User: What surface of the target does this antibody Fv cover? The target is a bacterial Appr-1-p processing domain-containing protein.

Target sequence: MTTGGLLSARYVIHTVGPVWRGGEKGEPDILGSCYRNCLRLAAEKGLQSIAFPSIGTGAYGYPVEEAAPVALSAVATFLRKEKKAPGLVRFVLFNVETLRAYHEAIEVL

Starting Fv: VH: EVQLQQSGAELVRAGSSVKMSCKASGYTFTNDYMNWVKQRPGQGLEWIGYIDADDGETKYNEKFKGKTTLTVDKSSSTAYMQLRSLTSEDSAVYFCAREYKYTVYKRFLYWGQGTTLTVSS VL: DISMTQGTSSLSARLGDRVTISCRASQDIRRLLNWYQQKPDGTVSLLIYYTSRLRSGVPSRFSGSGSGTDYSLTISTLEQEDIATYFCQQSRNLPWTFGGGTKLEIK

Backbone model:
Amino acid sequence: MTTGGLLSARYVIHTVGPVWRGGEKGEPDILGSCYRNCLRLAAEKGLQSIAFPSIGTGAYGYPVEEAAPVALSAVATFLRKEKKAPGLVRFVLFNVETLRAYHEAIEVL
Amino acid sequence: EVQLQQSGAELVRAGSSVKMSCKASGYTFTNDYMNWVKQRPGQGLEWIGYIDADDGETKYNEKFKGKTTLTVDKSSSTAYMQLRSLTSEDSAVYFCAREYKYTVYKRFLYWGQGTTLTVSS
Amino acid sequence: DISMTQGTSSLSARLGDRVTISCRASQDIRRLLNWYQQKPDGTVSLLIYYTSRLRSGVPSRFSGSGSGTDYSLTISTLEQEDIATYFCQQSRNLPWTFGGGTKLEIK
């Protein structure tokens, strides 16, 4: 975790998602741990909010339809079990395909 | 490679208890709900419950509360199901099935081979 | 509890036939429906989750569709290895529930 510098955020957390290789080589576990580790750091720093991109769905090839349910579940599970979790978690999604995948998954979360 | 190896067939007397096992390998055991499913001929598949392999939290189908106890041993990556007060209605094949807990689209991705339980009078 | 109904318990078809197996839920399950295959030796495997998403390694002749309460599994060209019993299962609400199964046989 580094400071945000000129960003409106206090900190920037650096993480690397998995390379997609079909989904049965541990990719969901690795992706889920990326979200959980970021949330753990935010809770340890006492941060009240955190924002995420869709980790791994760019150049690493994680299909958005597979990533969205993992991301949302990891966040929801963390928020349910961790009392010091941030009060606001935001996903900042840059295209319609990704937005649709997250909307579909959240509807049934 | 993910594998779920279940304990062998059991022949037991009515009124007794049995404990069967499901040993997991090839993945991080604590990232799962381990589910148990009963199959009797003619009645299809019934979900019994699951256990969170990390913290031991359980959820049971109401039909099986009081009949079953689910436990895990994290050091051996093994889940257990105990059935008590056995009757002939408990004669069935019992499956363990892995559910990855960090997804919205829940499913039983990997299944054990099943354990056959026969309850004699 | 959400009940799942497979209207056909047994189905005979010829090799190469298109086969469709139906599944109905007692209430809207928001496409949270999975299909499992149980081979004659008793082994069970996931075929399809979330209505239409094939598990990795499942042949493309399998497909799933549906919404609301009505769902189906289709095998476009039946092969010998597809002889099995097929179960639908809802994952909308606990307790998880299964259809009664459809046993597929070669005519």
């Amino acid at each position: 975790m580094t400071t945000g510098g000129l960003l409106s955020a206090r900190y920037v957390i650096h993480t690397v998602g998995p390379v997609w290789r079909g989904g049965e080589k541990g990719e969901p576990d690795i992706l889920g741990s990326c979200y959980r580790n970021c949330l753990r750091l935010a809770a340890e720093k006492g941060l009240q909010s955190i924002a995420f991109p869709s980790i791994g769905t760019g150049a690493y090839g994680y299909p958005v339809e597979e990533a969205a349910p993992v991301a949302l579940s990891a966040v929801a599970t963390f928020l349910r079990k961790e009392k010091k979790a941030p009060g606001l978690v935001r996903f900042v999604l840059f295209n319609v395909e990704t937005l649709r995948a997250y909307h579909e998954a959240i509807e049934v979360l | 490679e993910v594998q779920l190896q279940q304990s062998g067939a059991e022949l037991v007397r009515a009124g007794s208890s049995v404990k069967m096992s499901c040993k997991a390998s090839g993945y991080t055991f604590t990232n799962d709900y381990m589910n148990w499913v009963k199959q009797r001929p003619g009645q299809g598949l019934e979900w019994i419950g699951y256990i969170d392999a990390d913290d031991g939290e359980t959820k049971y189908n109401e039909k099986f509360k009081g009949k079953t106890t689910l436990t895990v041993d994290k050091s051996s990556s093994t889940a257990y199901m105990q059935l008590r007060s056995l009757t002939s209605e408990d004669s069935a094949v019992y499956f363990c099935a892995r559910e990855y807990k960090y997804t919205v689209y829940k499913r039983f991705l990997y299944w054990g081979q099943g354990t056959t339980l026969t309850v004699s009078s | 509890d959400i009940s799942m109904t497979q209207g056909t318990s047994s189905l005979s078809a010829r090799l190469g036939d298109r086969v469709t197996i139906s599944c109905r839920a007692s209430q809207d399950i928001r496409r949270l429906l999975n299909w499992y295959q149980q081979k004659p030796d008793g082994t069970v495997s996931l075929l399809i989750y979330y209505t239409s998403r094939l598990r990795s390694g499942v042949p493309s002749r399998f497909s799933g569709s549906g919404s609301g309460t009505d769902y189906s599994l289709t095998i476009s060209t039946l092969e010998q290895e597809d002889i099995a019993t097929y179960f639908c299962q809802q994952s909308r609400n606990l307790p998880w529930t299964f259809g009664g199964g459809t046993k597929l046989e070669i005519k």

Advisor: It covers a mostly helical face: P28 to R36, E65 to K81 and E104 to V108, plus loop residues E24 and L109. Numbering is sequential along each chain rather than an antibody scheme, and residues without a heavy or light label are the target's. All structures and binding effects here come from computation, not measurement.

User: Taking the starting Fv as the template, which binds more tightly, it or heavy T103N?

Advisor: The new design is predicted to bind far more tightly and becomes the template. This CDR-H3 position keeps its backbone hydrogen bond to S73, and asparagine adds contact with P69, which may seat the loop better.

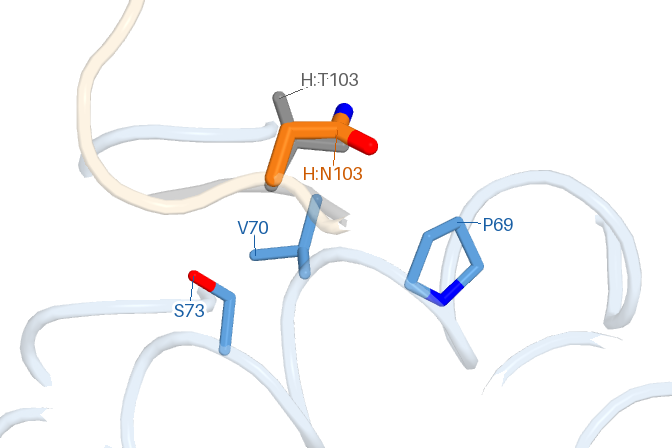
Heavy T103N near P69, V70 and S73, with the old side chain gray, the new one orange and target residues blue. Only one of the repeated predictions is pictured each time, with dashes for its possible hydrogen bonds; the text counts only contacts that most of the models share.

User: How do heavy D55E and Y102L with light R30N and R31I affect the bound state?

Advisor: The predicted complex is greatly destabilised. Heavy E55 preserves the salt bridge to K81, but heavy L102 retains only T77, losing R36 and A74. Light N30 gives up the E107 salt bridge and V108 contact, while light R31 had only grazed E104. Heavy V104 also loses its backbone bond to P69. No single change can be blamed.

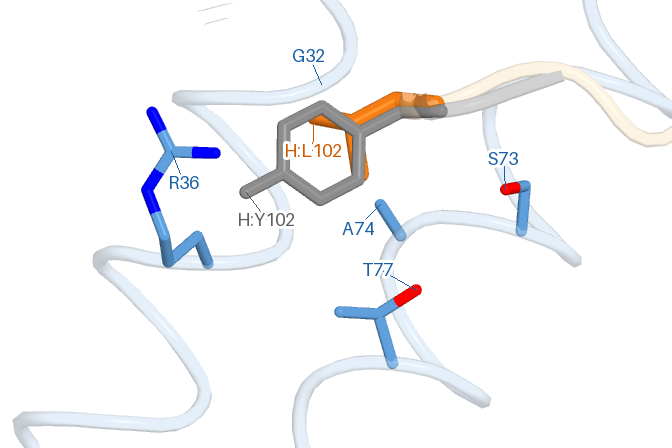
Heavy Y102L with target G32, R36, S73, A74 and T77.

User: Is a design with heavy A53P and N103V a stronger binder?

Advisor: No, it is predicted to be far weaker, with no reliable docked arrangement. Heavy A53, in CDR-H2, has no stable target contact, whereas heavy N103 engages P69 and S73. Either change could disturb its loop.

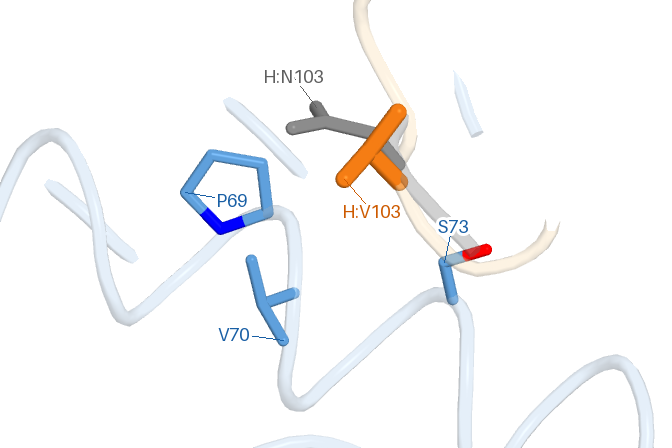
Heavy N103V beside target P69, V70 and S73.

User: Compare heavy Y102W with the template. Which holds the target better?

Advisor: The template does, in the predictions. Tyrosine lies against R36, A74 and T77; tryptophan keeps R36 and T77 but loses A74. The larger ring apparently fits less well in this setting.

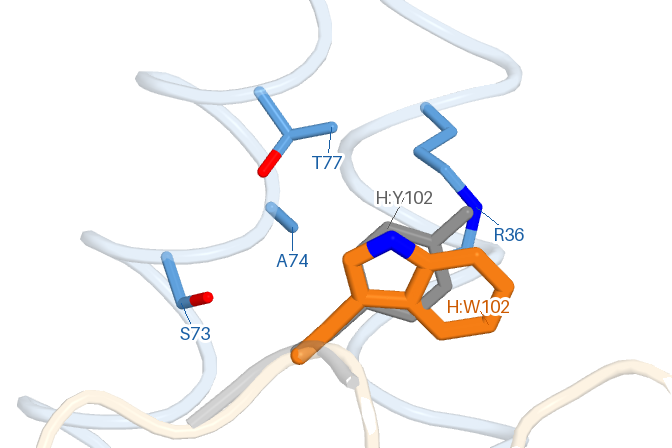
Heavy Y102W among target R36, S73, A74 and T77.

User: What is the impact of heavy V104A?

Advisor: The modelled bound state is essentially unaltered, so the template stays. Alanine sheds valine's contacts with S73, A105, V108 and L109, but still touches P69 and keeps the backbone-to-backbone hydrogen bond to it. That suggests the main chain matters more here than side-chain bulk.

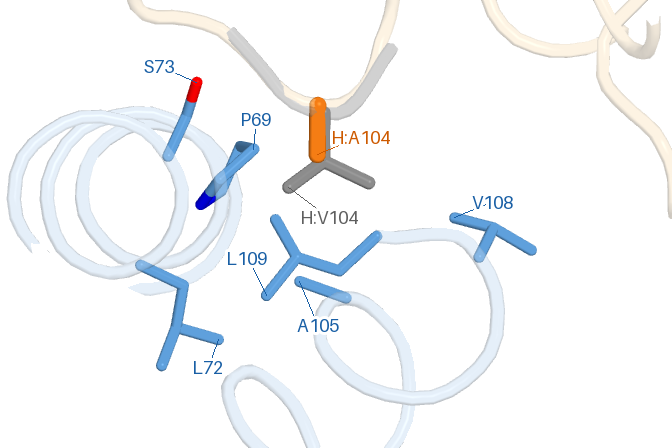
Heavy V104A with target P69, L72, S73, A105, V108 and L109.

User: Does heavy N103A strengthen binding?

Advisor: No, predicted binding is much weaker, and the Fv finds no convincing placement. Alanine could in principle make the same backbone bond to S73, so the asparagine side chain probably matters, through its fit against P69 or by shaping the loop.

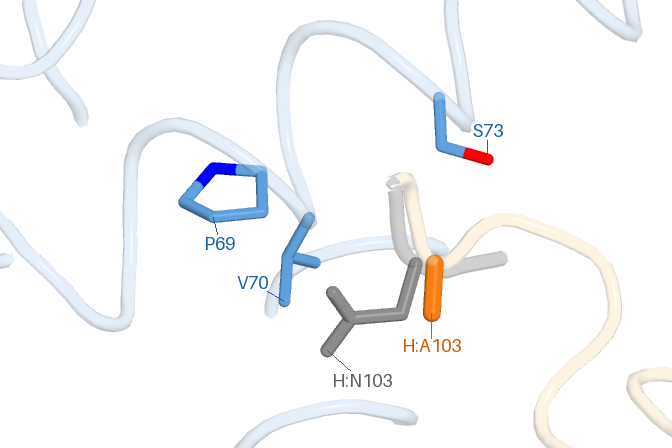
Heavy N103A next to target P69, V70 and S73.

User: Which binds more tightly, heavy N103P or the template?

Advisor: The template, by a wide predicted margin. Proline, which has no backbone NH and restricts the loop, touches V70 instead of P69 and loses the S73 bond. Heavy Y102 shifts from R36 and T77 to G32, and heavy D32 approaches the similarly charged D29.

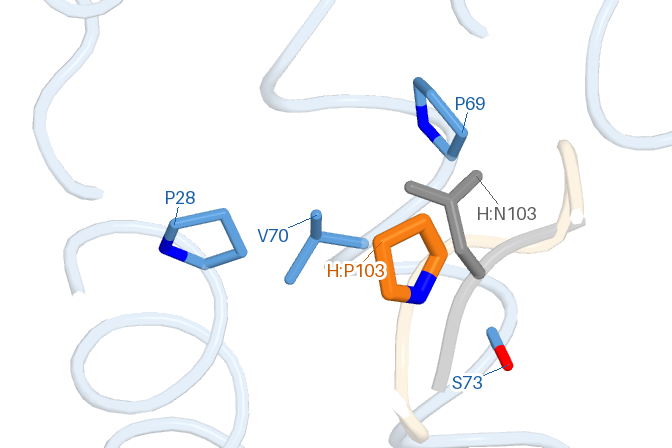
Heavy N103P shown with target P28, P69, V70 and S73.

User: How would you characterise the effect of light Y49L?

Advisor: It strongly destabilises the modelled complex. This framework tyrosine hydrogen-bonds to E66, which leucine's side chain cannot do. Heavy N31 also loses its bond to D29, heavy Y100 its bond to P28, and heavy Y102 its R36 contact, so the cost may reflect a wider shift.

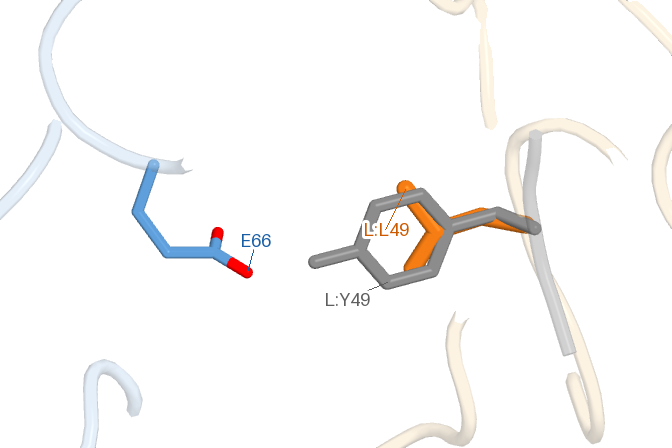
Light Y49L and target E66.

User: Is heavy Y105E with light R31G a stronger binder?

Advisor: No, it is expected to be far weaker, and no dependable binding geometry emerges. Heavy Y105 covers P69, A105 and V108 and hydrogen-bonds to the A105 backbone; light R31 merely brushes E104. Placing a charge on that nonpolar patch is the likelier problem, though the changes are not separated.

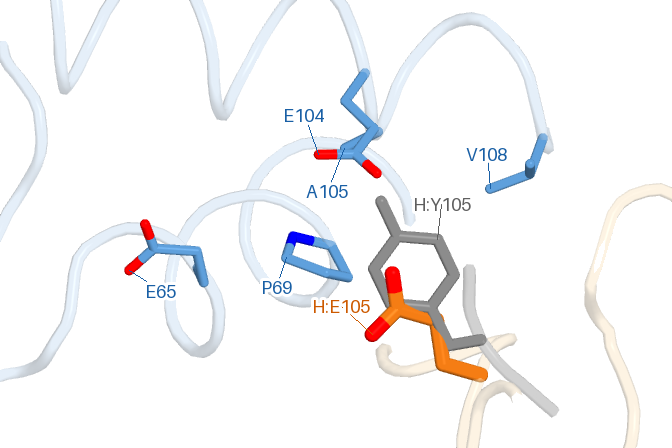
Heavy Y105E with target E65, P69, E104, A105 and V108.

User: How does heavy Y102R compare with the template?

Advisor: The template is predicted to bind more tightly. Arginine still touches R36, but brings positive charge beside it and abandons A74 and T77. The heavy D55 bridge to K81 and light Y50's hold on E104 also disappear. Repulsion and lost packing plausibly both contribute.

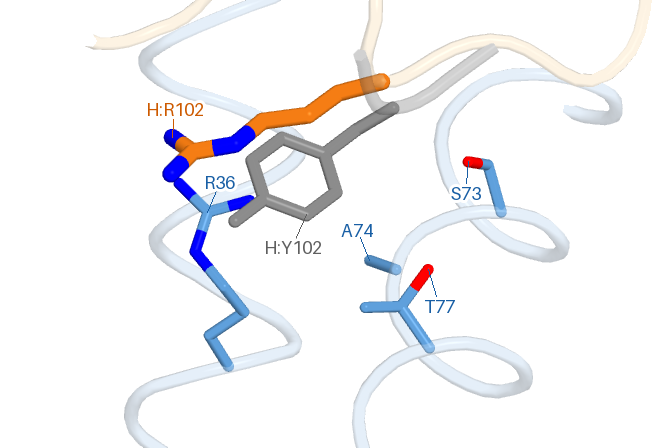
Heavy Y102R near target R36, S73, A74 and T77.

User: What do heavy Y100R and Y102W together do to the bound state?

Advisor: They are predicted to stabilise it, and this design becomes the template. Heavy R100 trades tyrosine's hydrogen bond to the P28 backbone for a salt bridge with D29, still touching P28. Heavy W102 leaves T77 but spreads over G32, S33, R36, S73 and A74. Since tryptophan alone scores worse, the arginine appears to make the difference, through charge pairing and perhaps by letting the ring settle differently.

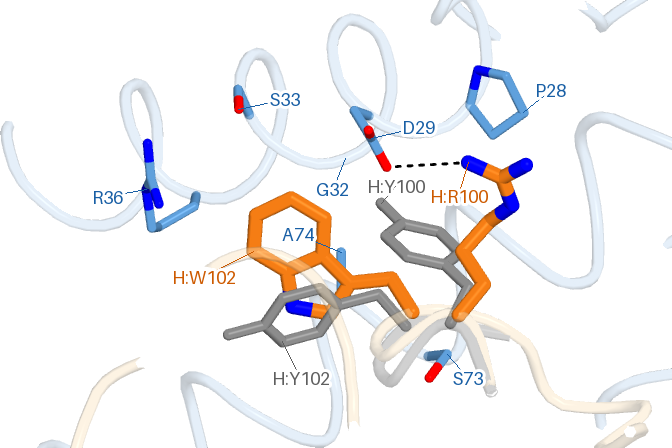
Heavy Y100R and Y102W with target P28, D29, G32, S33, R36, S73 and A74.

User: Do heavy N31L and L109D give a stronger binder?

Advisor: No, predicted binding is about the same, and neither is kept. Heavy L31, in CDR-H1, rests against D29 without asparagine's hydrogen bond, and heavy R100 loses touch with P28. Heavy position 109 makes no lasting target contact with either side chain.

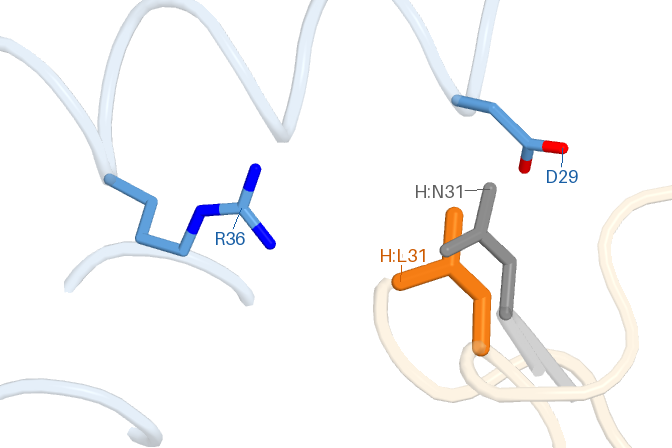
Heavy N31L beside target D29 and R36.

User: Which binds more tightly, the template or a design with heavy N31L, D32S, V104A and Y110V?

Advisor: The new design is predicted to, and it becomes the template with all four changes. Heavy S32 removes a negative charge near D29, which heavy L31 still touches. Heavy A104 keeps its backbone bond to P69, heavy V110 drops the hydrogen bond to E24, and heavy W102 gains T77. Relief of repulsion is a plausible explanation, but heavy D32S is not isolated.

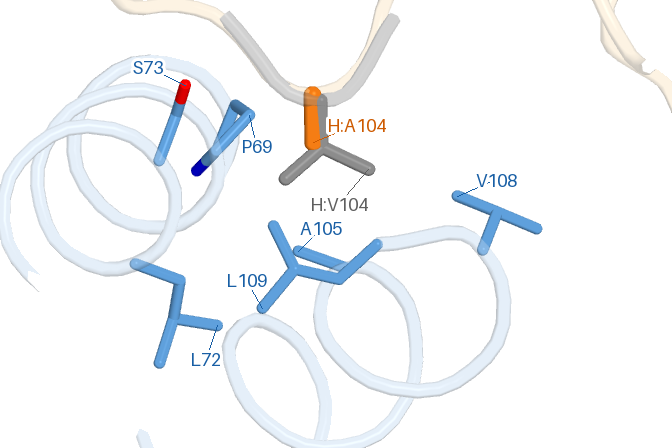
Heavy V104A against target P69, L72, S73, A105, V108 and L109.

User: What is the impact of light R30Q, L32V, Y49N and S56T?

Advisor: The computed stability hardly moves, so the template stands. Light Q30 exchanges the E107 salt bridge for contact with V108, light V32 stays on V108, and light N49 loses the E66 bond. Meanwhile, light T56 adds a hydrogen bond to E24, heavy Y105 bonds to the A105 backbone, and light R92 reaches V108. Gains may offset losses.

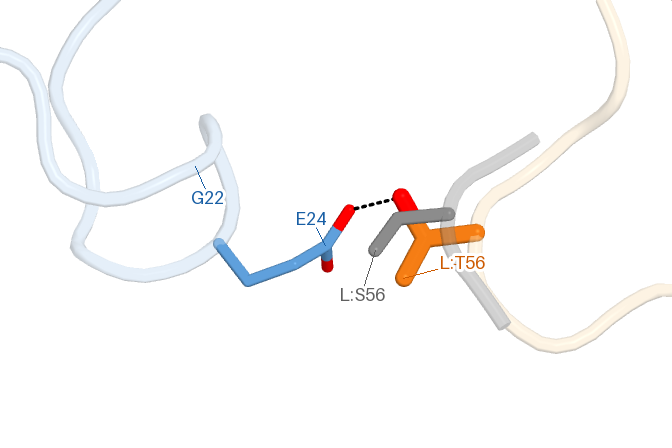
Light S56T near target G22 and E24.

User: Is heavy R98K with light Y50W a stronger binder?

Advisor: No, it is predicted to be much weaker. Lysine keeps the charge but not arginine's salt bridge to D29, and tryptophan loses tyrosine's hydrogen bond and packing with E104. The backbone bonds from heavy N103 to S73 and heavy A104 to P69 also go, suggesting CDR-H3 is displaced. Either change could be responsible.

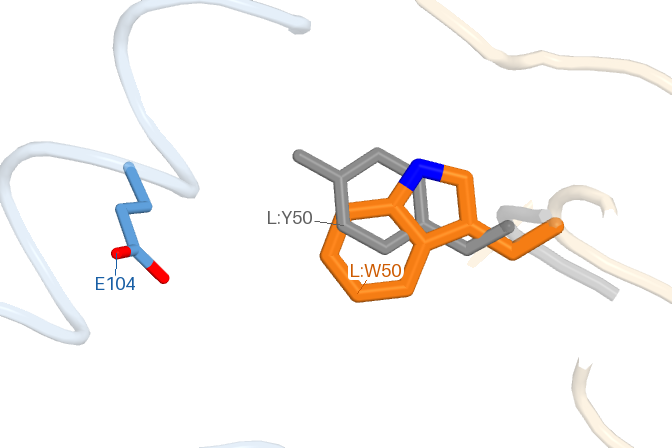
Light Y50W and target E104.

User: Which design is best overall?

Advisor: The one carrying heavy N31L, D32S, Y100R, Y102W, N103 in place of threonine, V104A and Y110V, with the light chain unchanged. It is predicted to bind far better than the starting Fv, with a confidently modelled interface.

Final Fv: VH: EVQLQQSGAELVRAGSSVKMSCKASGYTFTLSYMNWVKQRPGQGLEWIGYIDADDGETKYNEKFKGKTTLTVDKSSSTAYMQLRSLTSEDSAVYFCARERKWNAYKRFLVWGQGTTLTVSS VL: DISMTQGTSSLSARLGDRVTISCRASQDIRRLLNWYQQKPDGTVSLLIYYTSRLRSGVPSRFSGSGSGTDYSLTISTLEQEDIATYFCQQSRNLPWTFGGGTKLEIK

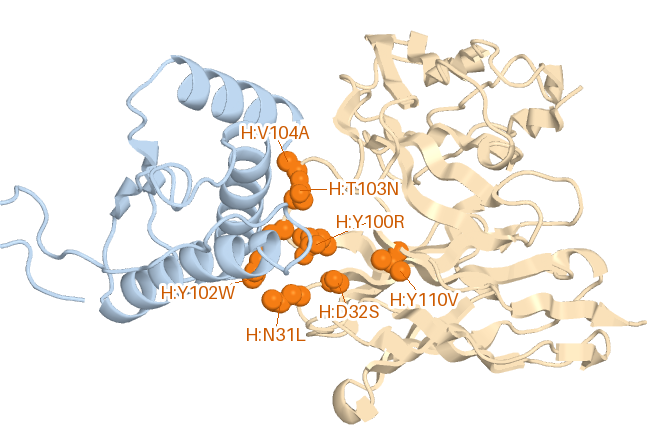
The whole final complex, with the target pale blue, the binder pale orange and side chains that differ from the start as orange spheres.

User: So what does this target want from a binder?

Advisor: The predictions favor a CDR-H3 held against P69 and S73 by backbone hydrogen bonds, with asparagine at heavy 103; alanine suffices at heavy 104. Aromatic rings flank them: tyrosine at heavy 105 over P69, A105 and V108, and at heavy 102 either tyrosine or, alongside heavy R100, tryptophan.

They also favor complementary charges: arginines at heavy 98 and 100 for D29, and acidic heavy 52, 55 and 57 facing K81, with heavy 57 also reaching R80. Light Y50 bonds to E104, while light R30's bridge to E107 and light Y49's bond to E66 can be lost when other contacts form.

They disfavor alanine or proline at heavy 103, arginine at heavy 102 beside R36, and leucine at light 49. Less certainly, because the evidence comes from combined changes, avoid acidic side chains near D29 or at heavy 105, and replacing heavy R98 or light Y50.